Biochemist: A histidine ringed by antibody tyrosines marks this site on the target, a bacterial CHY-type domain-containing protein. The binder is an antibody Fv.

The target sequence is MSGAAEPAGGAEEPVGGAEDRGGGAADRVGGAEPVRVGDVVVHGVGVDAQTRCAHYAGPNDVLALLFRCCDRWYPCHACHAAVATHDAARWPVADGDAHALLCGRCGRTSTIDEYLGSYACARCGGAFNERCALHHDLYFE

The starting design is VH: EVQLVQSGAEVKKPGSSVKVSCKASGYTFTNYYIHWVRQAPGQGLEWIGEILVYASHTKYNQKFKDRATLTVDKSTSTAYMELSSLRSEDTAVYYCARALYSYSDDELDVWGQGTLVTVSS VL: DIQMTQSPSSVSASVGDRVTITCKASQSIGNLFAWYQQKPGKSPKLLIYKGDSLQSGVPSRFSDSGSGTDFTLTISSLQPEDFATYFCQQMSPKGYTFGGGTKVEIK

In silico complex, binder last:
């Protein structure tokens, strides 16, 4: 398990090109123990108290998402893929009022529409990683 | 050495389909997107779409959505782009390129050598 | 879609010249931006990512600057190997868009 992601091209993979330029889908190994954040339990790989994970550990990577396929919270799509035994389902456009975003800073949830409107926590005002916008289609229709 | 090696040039008739391959080596294929970009003779670059390898999740430029199909074969570390209902304006060099699946490094850092597809009667 | 307007379309220049290429995005794109170089018959090559970071192996004579919607690639002292076409690119949730290109030619 240790180093299993090294050839996987995470931030530490030298052959993978971009790993030294910042965080990314890391080849690091972390525990799969769930972590309580606010009123929910967050599943994934290497999850910390602010919902960072083995894949995304930057200062603003403090967001977790509810996956409607299993009603579990994960910090990212890759965490779901690593832990779950089923494929992720995306939220339909009609479900914009679902409380499917968890802020790792304050532990409160926001709706999908609130998140997509500002990319910040609607409760505490803290910023999330803006580059997450490039990956929204993994989570939302 | 990180490489993307594409299949050879193709000559196609209007109305047919083409499937271009892109074999990855030297890195962990499943950690990356593969993007497809084309360049008509003397023209600029046009993005066709992307596929996140581990998830086989695709996103397409709306212009190509009804004609392009992106797939991967993880066992051979190979990505494919299929374009159907070809017309003469589809004549172009087709490139694959990779981007790290990340929230910080989404640029196209390695490109294949290109595949010329010529559509003529 | 975010449109990228790149200018000029071509530049005639001599070795040692300072060359400036600009791109304007139709809306603010932050650091979701990159520059590529393409030599005749070759694939594009990433030069600058995140709007300010040189890709490994890219000479320090390449730099960029800009904010909001306006971005500039500068070659401080043009070398023979820099005669090529340069493309800007934006990244967004709807996909990637390239500028029309700037061909840098020998004067």
């Amino acid at each position: 398990m240790s180093g299993a992601a090294e050839p996987a091209g995470g931030a530490e993979e030298p052959v993978g090109g971009a790993e030294d330029r910042g965080g990314g889908a890391a080849d690091r190994v972390g525990g799969a123990e769930p972590v309580r954040v606010g009123d929910v339990v967050v599943h994934g790989v290497g999850v910390d108290a602010q919902t960072r994970c083995a894949h995304y550990a930057g200062p603003n990577d403090v967001l977790a998402l509810l996956f409607r396929c299993c009603d579990r919270w994960y910090p990212c799509h890759a965490c779901h893929a690593a832990v779950a035994t089923h494929d992720a389902a995306r939220w339909p456009v009609a479900d914009g009022d679902a409380h499917a975003l968890l802020c790792g800073r304050c532990g409160r949830t926001s709706t999908i529409d609130e998140y997509l409107g500002s990319y910040a926590c609607a409760r505490c005002g803290g910023a999330f990683n803006e580059r997450c916008a490039l990956h929204h289609d993994l989570y939302f229709e | 050495e990180v490489q993307l090696v594409q299949s050879g040039a193709e000559v196609k008739k209007p109305g047919s389909s083409v499937k271009v391959s892109c074999k990855a080596s030297g890195y962990t294929f499943t950690n990356y997107y593969i993007h497809w970009v084309r360049q008509a003779p003397g023209q600029g670059l046009e993005w066709i779409g992307e596929i996140l390898v581990y998830a086989s999740h695709t996103k397409y430029n709306q212009k190509f959505k009804d004609r392009a199909t992106l797939t991967v074969d993880k066992s051979t570390s190979t990505a494919y782009m299929e374009l159907s209902s070809l017309r003469s304006e589809d004549t172009a060099v087709y490139y694959c390129a990779r981007a790290l699946y990340s929230y910080s490094d989404d640029e196209l850092d390695v490109w294949g050598q290109g595949t010329l597809v010529t559509v003529s009667s | 879609d975010i449109q990228m307007t790149q200018s000029p379309s071509s530049v005639s220049a001599s070795v040692g010249d300072r060359v400036t290429i600009t791109c304007k995005a139709s809306q603010s794109i932050g650091n979701l931006f990159a520059w590529y170089q393409q030599k005749p018959g070759k694939s594009p090559k990433l030069l600058i990512y995140k709007g300010d970071s040189l890709q490994s192996g890219v000479p320090s004579r390449f730099s960029d600057s800009g904010s909001g919607t306006d971005f500039t690639l500068t070659i401080s002292s043009l070398q023979p190997e820099d005669f090529a076409t340069y493309f800007c690119q934006q990244m967004s949730p709807k996909g990637y868009t390239f500028g029309g290109g700037t061909k840098v030619e020998i004067k």

Structural biologist: Every structure here is computed, and every verdict on binding is a prediction from a modelled interface, not a measurement. H: and L: mark the binder's heavy and light chains, and unprefixed residues are the target's. Numbering is sequential along each chain. Each round is compared with the baseline, the best design so far.

Biochemist: Might H:p.Gly26Leu be expected to bind more poorly?

Structural biologist: No, predicted binding is similar. The pose shifts, but neither glycine nor leucine at this CDR-H1 position keeps hold of the target. The baseline stays.

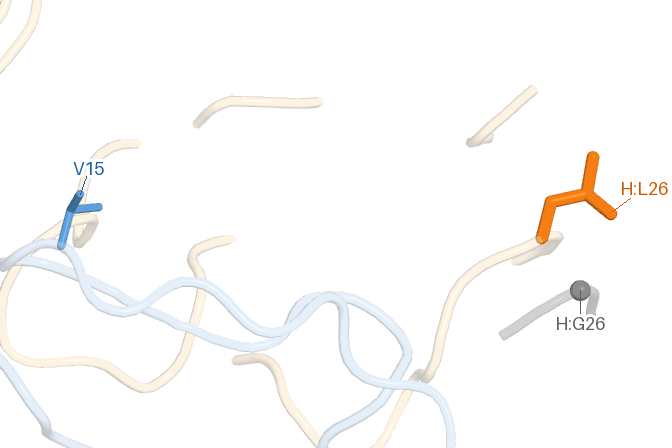
H:p.Gly26Leu is shown with Val15, with the old side chain gray, the new one orange and the target blue. The close-ups each come from a single predicted structure, whose polar contacts are dashed; the text goes by what most predictions agree on, which may be fewer bonds.

Biochemist: Would ordering H:p.Tyr33Asn give me a better binder?

Structural biologist: No, a far worse one is predicted. H:Tyr33 lies against His135 and hydrogen-bonds to it, whereas the variant cannot be placed reliably. Asparagine probably lacks the reach and broad surface to do both jobs.

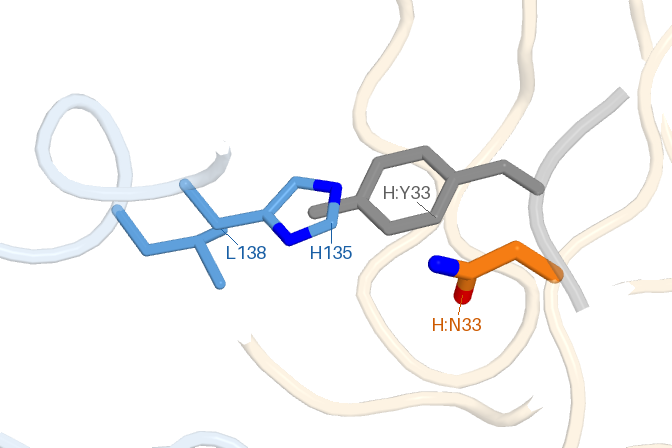
H:p.Tyr33Asn is shown with His135 and Leu138.

Biochemist: With H:p.Gly26Met, does the binder become less sticky?

Structural biologist: No, it is predicted to be about equally sticky. Like glycine and leucine, methionine finds no lasting partner here, and the replacement is not kept.

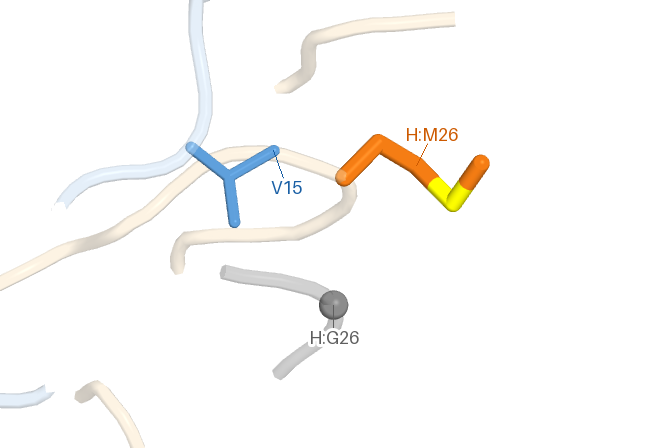
H:p.Gly26Met is shown with Val15.

Biochemist: Does H:p.His57Asp damage the interface?

Structural biologist: Yes, predicted binding suffers badly. H:His57, in CDR-H2, hydrogen-bonds to Asp137 and rests against it and Leu138. With aspartate no convincing pose emerges, plausibly because the neighboring carboxylates repel.

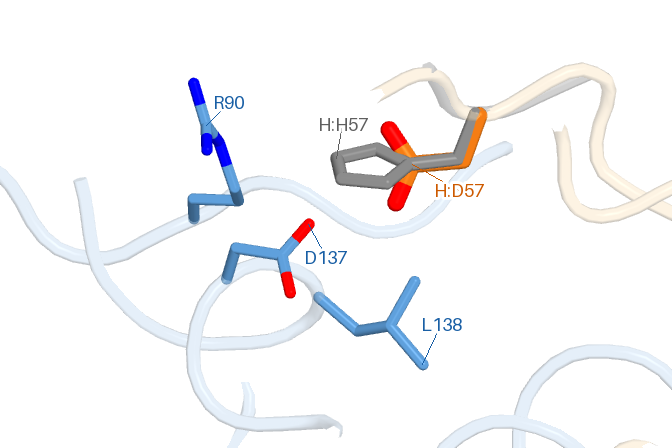
H:p.His57Asp is laid onto the earlier pose, with Arg90, Asp137 and Leu138.

Biochemist: What is the expected effect of H:p.Thr28His?

Structural biologist: Essentially none is expected. Threonine's hydrogen bond to the Ala8 backbone gives way to histidine bonding and packing with Asp20, while H:Tyr32 gains a bond to the Gly22 backbone. This glycine-rich end of the target may be too flexible to reward new contacts. The baseline stays.

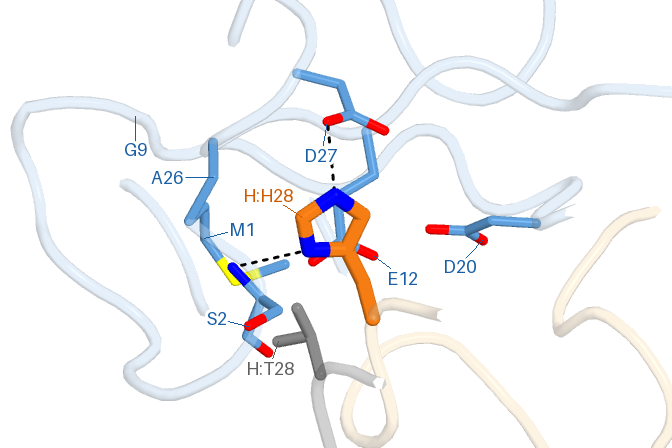
H:p.Thr28His is shown with target residues including Gly9, Glu12 and Asp20.

Biochemist: Might H:p.Asp105Gly with L:p.Tyr49Glu bind more poorly?

Structural biologist: No, predicted binding is far better, and this becomes the baseline. In CDR-H3, H:Asp105 forms a salt bridge with Arg21; glycine instead bonds through its backbone to Arg131. The pose shifts: H:Tyr101 and H:Ser102 gain bonds to the His77 and His55 backbones, respectively, while the loop's backbone bonds to His135 and Asn129 disappear. Glycine may let the loop settle differently. Framework position L:49 has no stable contact either way, but this round cannot divide the credit.

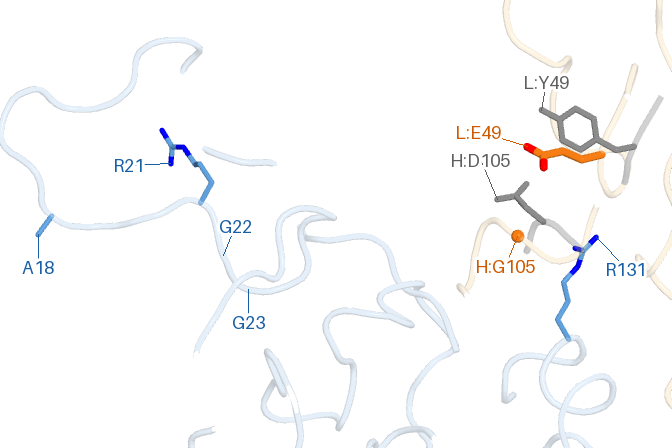
H:p.Asp105Gly and L:p.Tyr49Glu are shown with target residues including Arg21 and Arg131.

Biochemist: Would ordering H:p.Tyr101Phe give me a better binder than I have now?

Structural biologist: Yes, a better binder is predicted, and it becomes the baseline. Losing the hydroxyl removes hydrogen bonds to Tyr139 and the His77 backbone. The ring still nestles among Tyr56, Ala78 and His135, and trades Cys76 for Leu138 as the pose adjusts. This pocket seems to value nonpolar fit over those bonds.

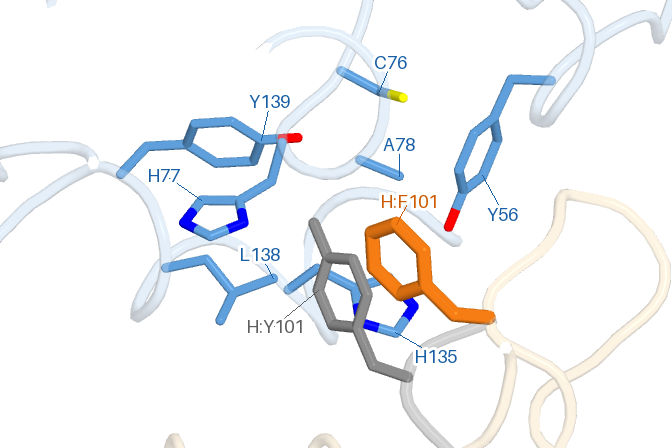
H:p.Tyr101Phe is shown with Tyr56, Cys76, His77, Ala78, His135, Leu138 and Tyr139.

Biochemist: With H:p.His57Arg and H:p.Leu100His, does the binder become less sticky?

Structural biologist: Yes, much less sticky in the prediction. Arginine forms a salt bridge with Asp137, histidine's former partner, but brings positive charge close to Arg90. H:His100 loses leucine's contact with Glu6, and in the altered pose H:Phe101 leaves His135. Repulsion may contribute, though either replacement could be responsible.

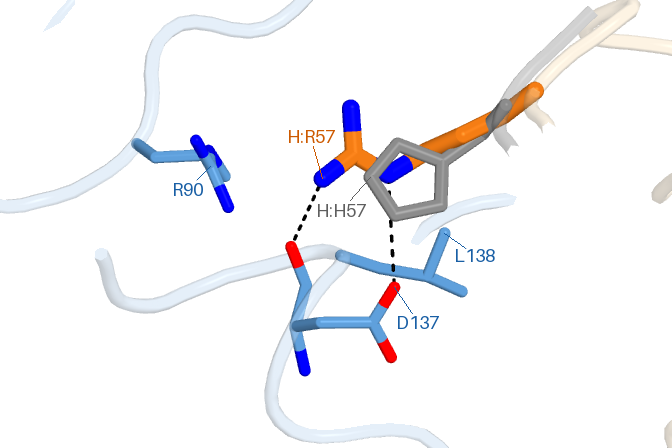
H:p.His57Arg is shown with Arg90, Asp137 and Leu138.

Biochemist: Does H:p.Leu52Met damage the interface?

Structural biologist: Yes, binding is expected to suffer greatly. H:Leu52 sits against Leu138, and the methionine variant has no dependable pose. Both side chains are hydrophobic, so leucine's compact, branched shape probably matters.

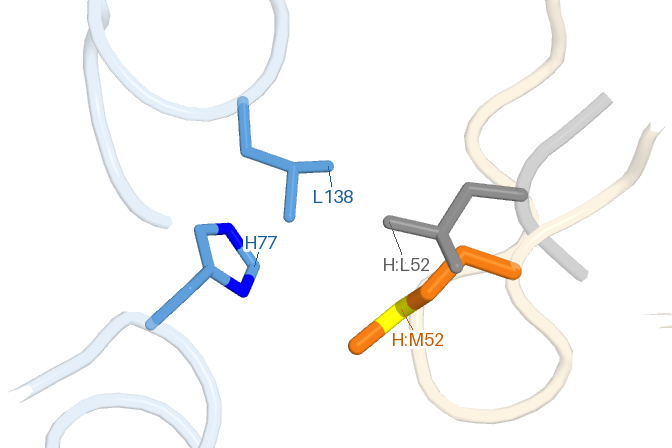
H:p.Leu52Met is shown with His77 and Leu138.

Biochemist: What is the expected effect of H:p.Tyr103Phe?

Structural biologist: It is expected to diminish binding. Phenylalanine keeps the backbone bond with His55 and the packing against Tyr56, Ala57 and Gly58, though the pose moves and contact with Ala5 goes. The hydroxyl has no evident partner in the baseline, so the contacts leave this largely unexplained.

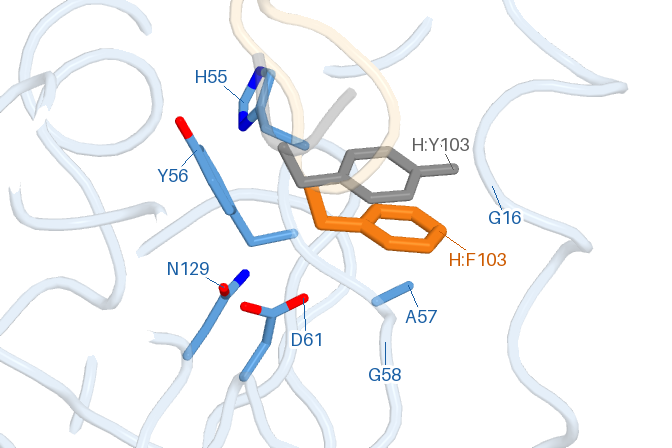
H:p.Tyr103Phe is shown with target residues including His55, Tyr56, Ala57 and Gly58.

Biochemist: Might H:p.Leu100Tyr with H:p.Ser102Asp bind more poorly?

Structural biologist: Yes, poorer binding is expected. Position H:100 exchanges Glu6 for Arg21 and Gly22, while H:Asp102 leans on Tyr56 without serine's bond to the His55 backbone. H:Tyr103 also loses its bond to His55. The loop's displacement may be the cost, but neither replacement is isolated.

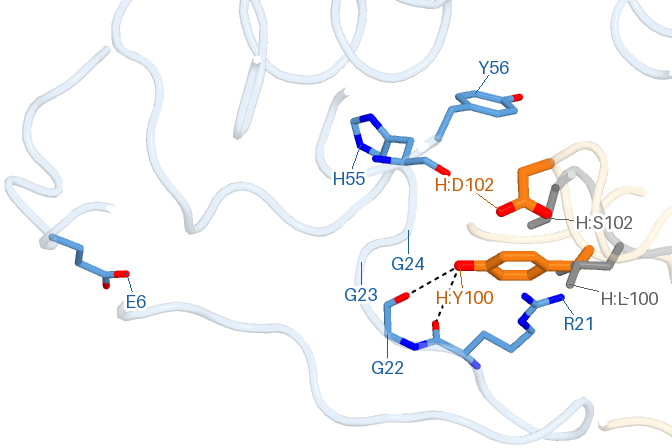
H:p.Leu100Tyr and H:p.Ser102Asp are shown with target residues including Glu6, Arg21, His55 and Tyr56.

Biochemist: Would ordering H:p.Gly105Ser with L:p.Ser56Gly give me a better binder?

Structural biologist: No, the prediction is far worse. H:Ser105 lacks glycine's backbone bond to Arg131, and the shifted loop gives up its bonds to His55. Position L:56 has no persistent contact before or after, so suspicion falls on the heavy-chain replacement, without proof.

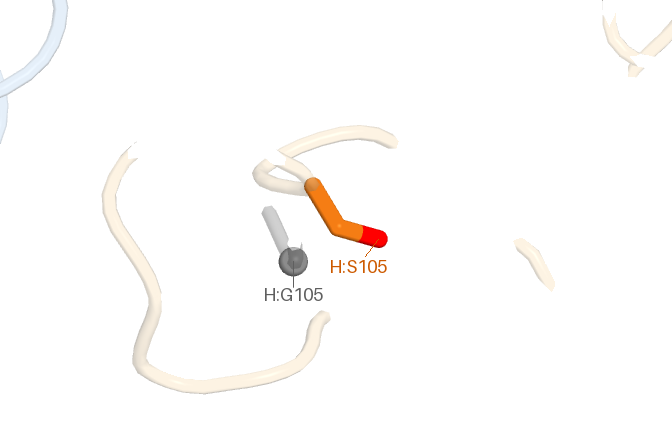
H:p.Gly105Ser is shown with no target residue near enough to draw.

Biochemist: With H:p.Gly105Glu, does the binder become less sticky?

Structural biologist: Yes, it is predicted to be far less sticky. Glutamate only grazes Arg131, where glycine makes a backbone bond. The loop releases His55 and regains its starting bonds to His135 and Asn129. This lone replacement supports the idea that a side chain at H:105 obstructs the favored loop shape, even when its charge complements the arginine.

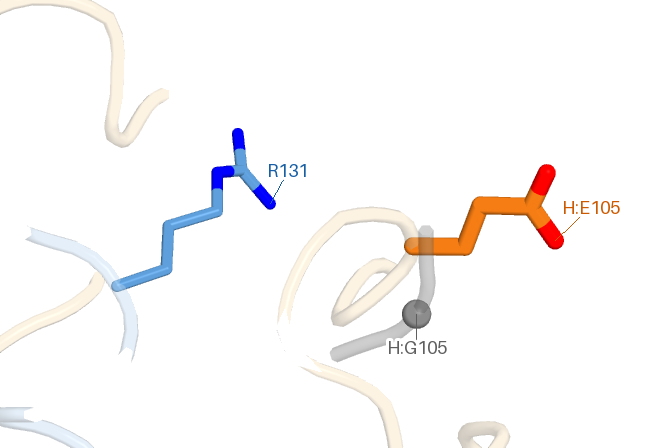
H:p.Gly105Glu is shown with Arg131.

Biochemist: Does H:p.Ser102Gly damage the interface?

Structural biologist: No, predicted binding benefits, and this becomes the baseline. Serine's bond to the His55 backbone gives way to a bond from glycine's backbone to Tyr56. H:Tyr103 slides from Ala57 to Pro59, and L:Asn31 gains packing against Glu130. Glycine's small size and backbone freedom probably allow a closer fit.

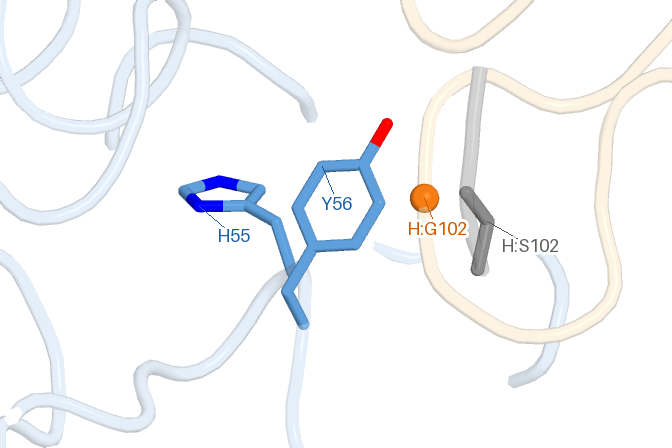
H:p.Ser102Gly is shown with His55 and Tyr56.

Biochemist: What is the expected effect of L:p.Leu32Ile with L:p.Gln55Ser?

Structural biologist: Little change is expected, so the baseline stays. Isoleucine covers Arg131 and Leu134 as leucine does, and neither residue at L:55 engages the target consistently. The pose shifts and L:Asn31 loses its packing against Glu130, apparently at little cost.

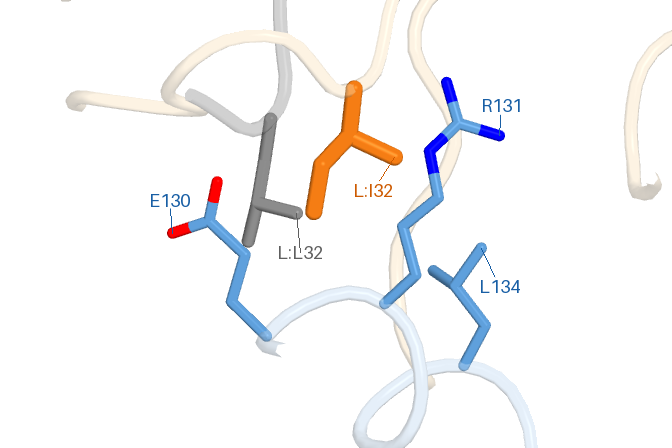
L:p.Leu32Ile is shown with Glu130, Arg131 and Leu134.

Biochemist: Might H:p.Glu107Gly bind more poorly?

Structural biologist: Yes, far poorer binding is expected. H:Glu107 forms a salt bridge with Arg131, and with glycine no trustworthy pose appears. That charge pairing probably anchors the loop.

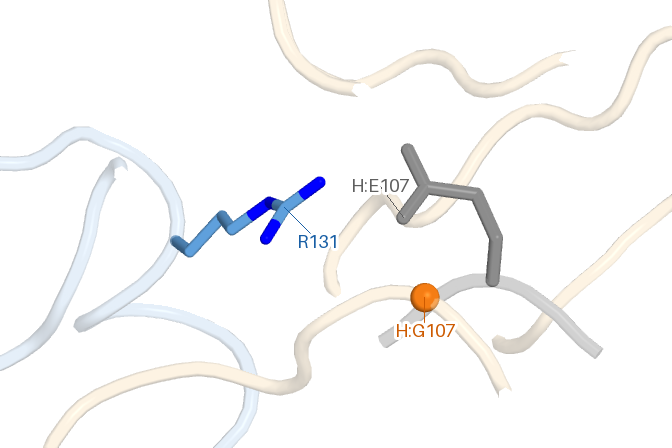
H:p.Glu107Gly is shown with Arg131.

Biochemist: Would ordering H:p.His57Tyr with H:p.Gly102Ile give me a better binder?

Structural biologist: No, a much worse one is predicted. H:Tyr57 keeps histidine's packing and hydrogen-bonds to Arg90 and the Asp137 backbone. H:Ile102 meets Gly22 and His55 instead of bonding to Tyr56. As the pose changes, H:Phe101 leaves Ala78, and H:Tyr103 leaves Tyr56 and Gly58. Isoleucine's bulk may displace the loop, but the replacements' effects cannot be separated.

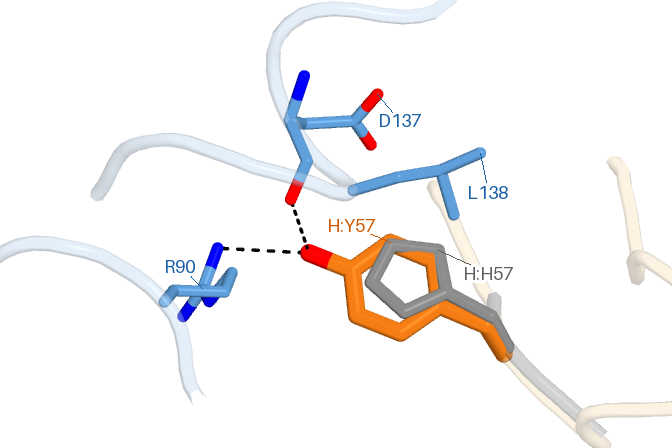
H:p.His57Tyr is shown with Arg90, Asp137 and Leu138, with the old binder laid onto the new pose.

Biochemist: Which design is best overall?

Structural biologist: The one carrying H:p.Tyr101Phe, H:p.Ser102Gly, H:p.Asp105Gly and L:p.Tyr49Glu. It is predicted to bind far better than the start, with a confidently modelled interface.

Its sequence is VH: EVQLVQSGAEVKKPGSSVKVSCKASGYTFTNYYIHWVRQAPGQGLEWIGEILVYASHTKYNQKFKDRATLTVDKSTSTAYMELSSLRSEDTAVYYCARALFGYSGDELDVWGQGTLVTVSS VL: DIQMTQSPSSVSASVGDRVTITCKASQSIGNLFAWYQQKPGKSPKLLIEKGDSLQSGVPSRFSDSGSGTDFTLTISSLQPEDFATYFCQQMSPKGYTFGGGTKVEIK

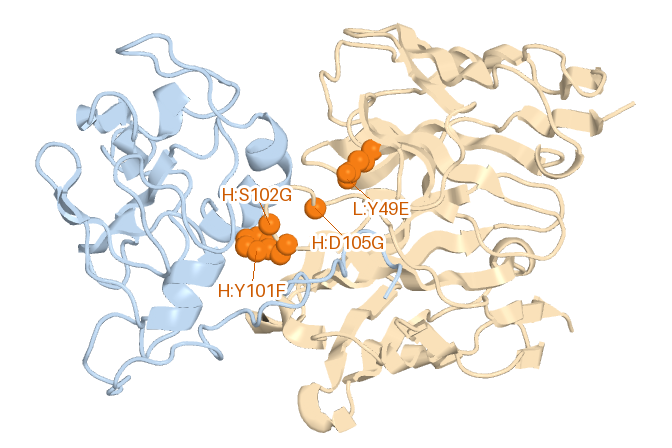
The whole final complex shows the target in pale blue, the binder in pale orange and side chains that differ from the start as orange spheres.

Biochemist: What does this target want from a binder?

Structural biologist: The predictions favor a CDR-H3 with phenylalanine at H:101 in the pocket by Tyr56 and His135, tyrosine at H:103 along the His55 loop, and glycines at H:102 and H:105. Acidic H:Glu107 pairs with Arg131, as does H:Asp106, which is never varied. Around these, they favor tyrosine at H:33 against His135, leucine at H:52 against Leu138, and histidine at H:57 beside Asp137, where a fixed charge of either sign risks repulsion. They argue against bulk at those glycines or removing the acid at H:107, and show no gain from the replacements at H:26 and H:28.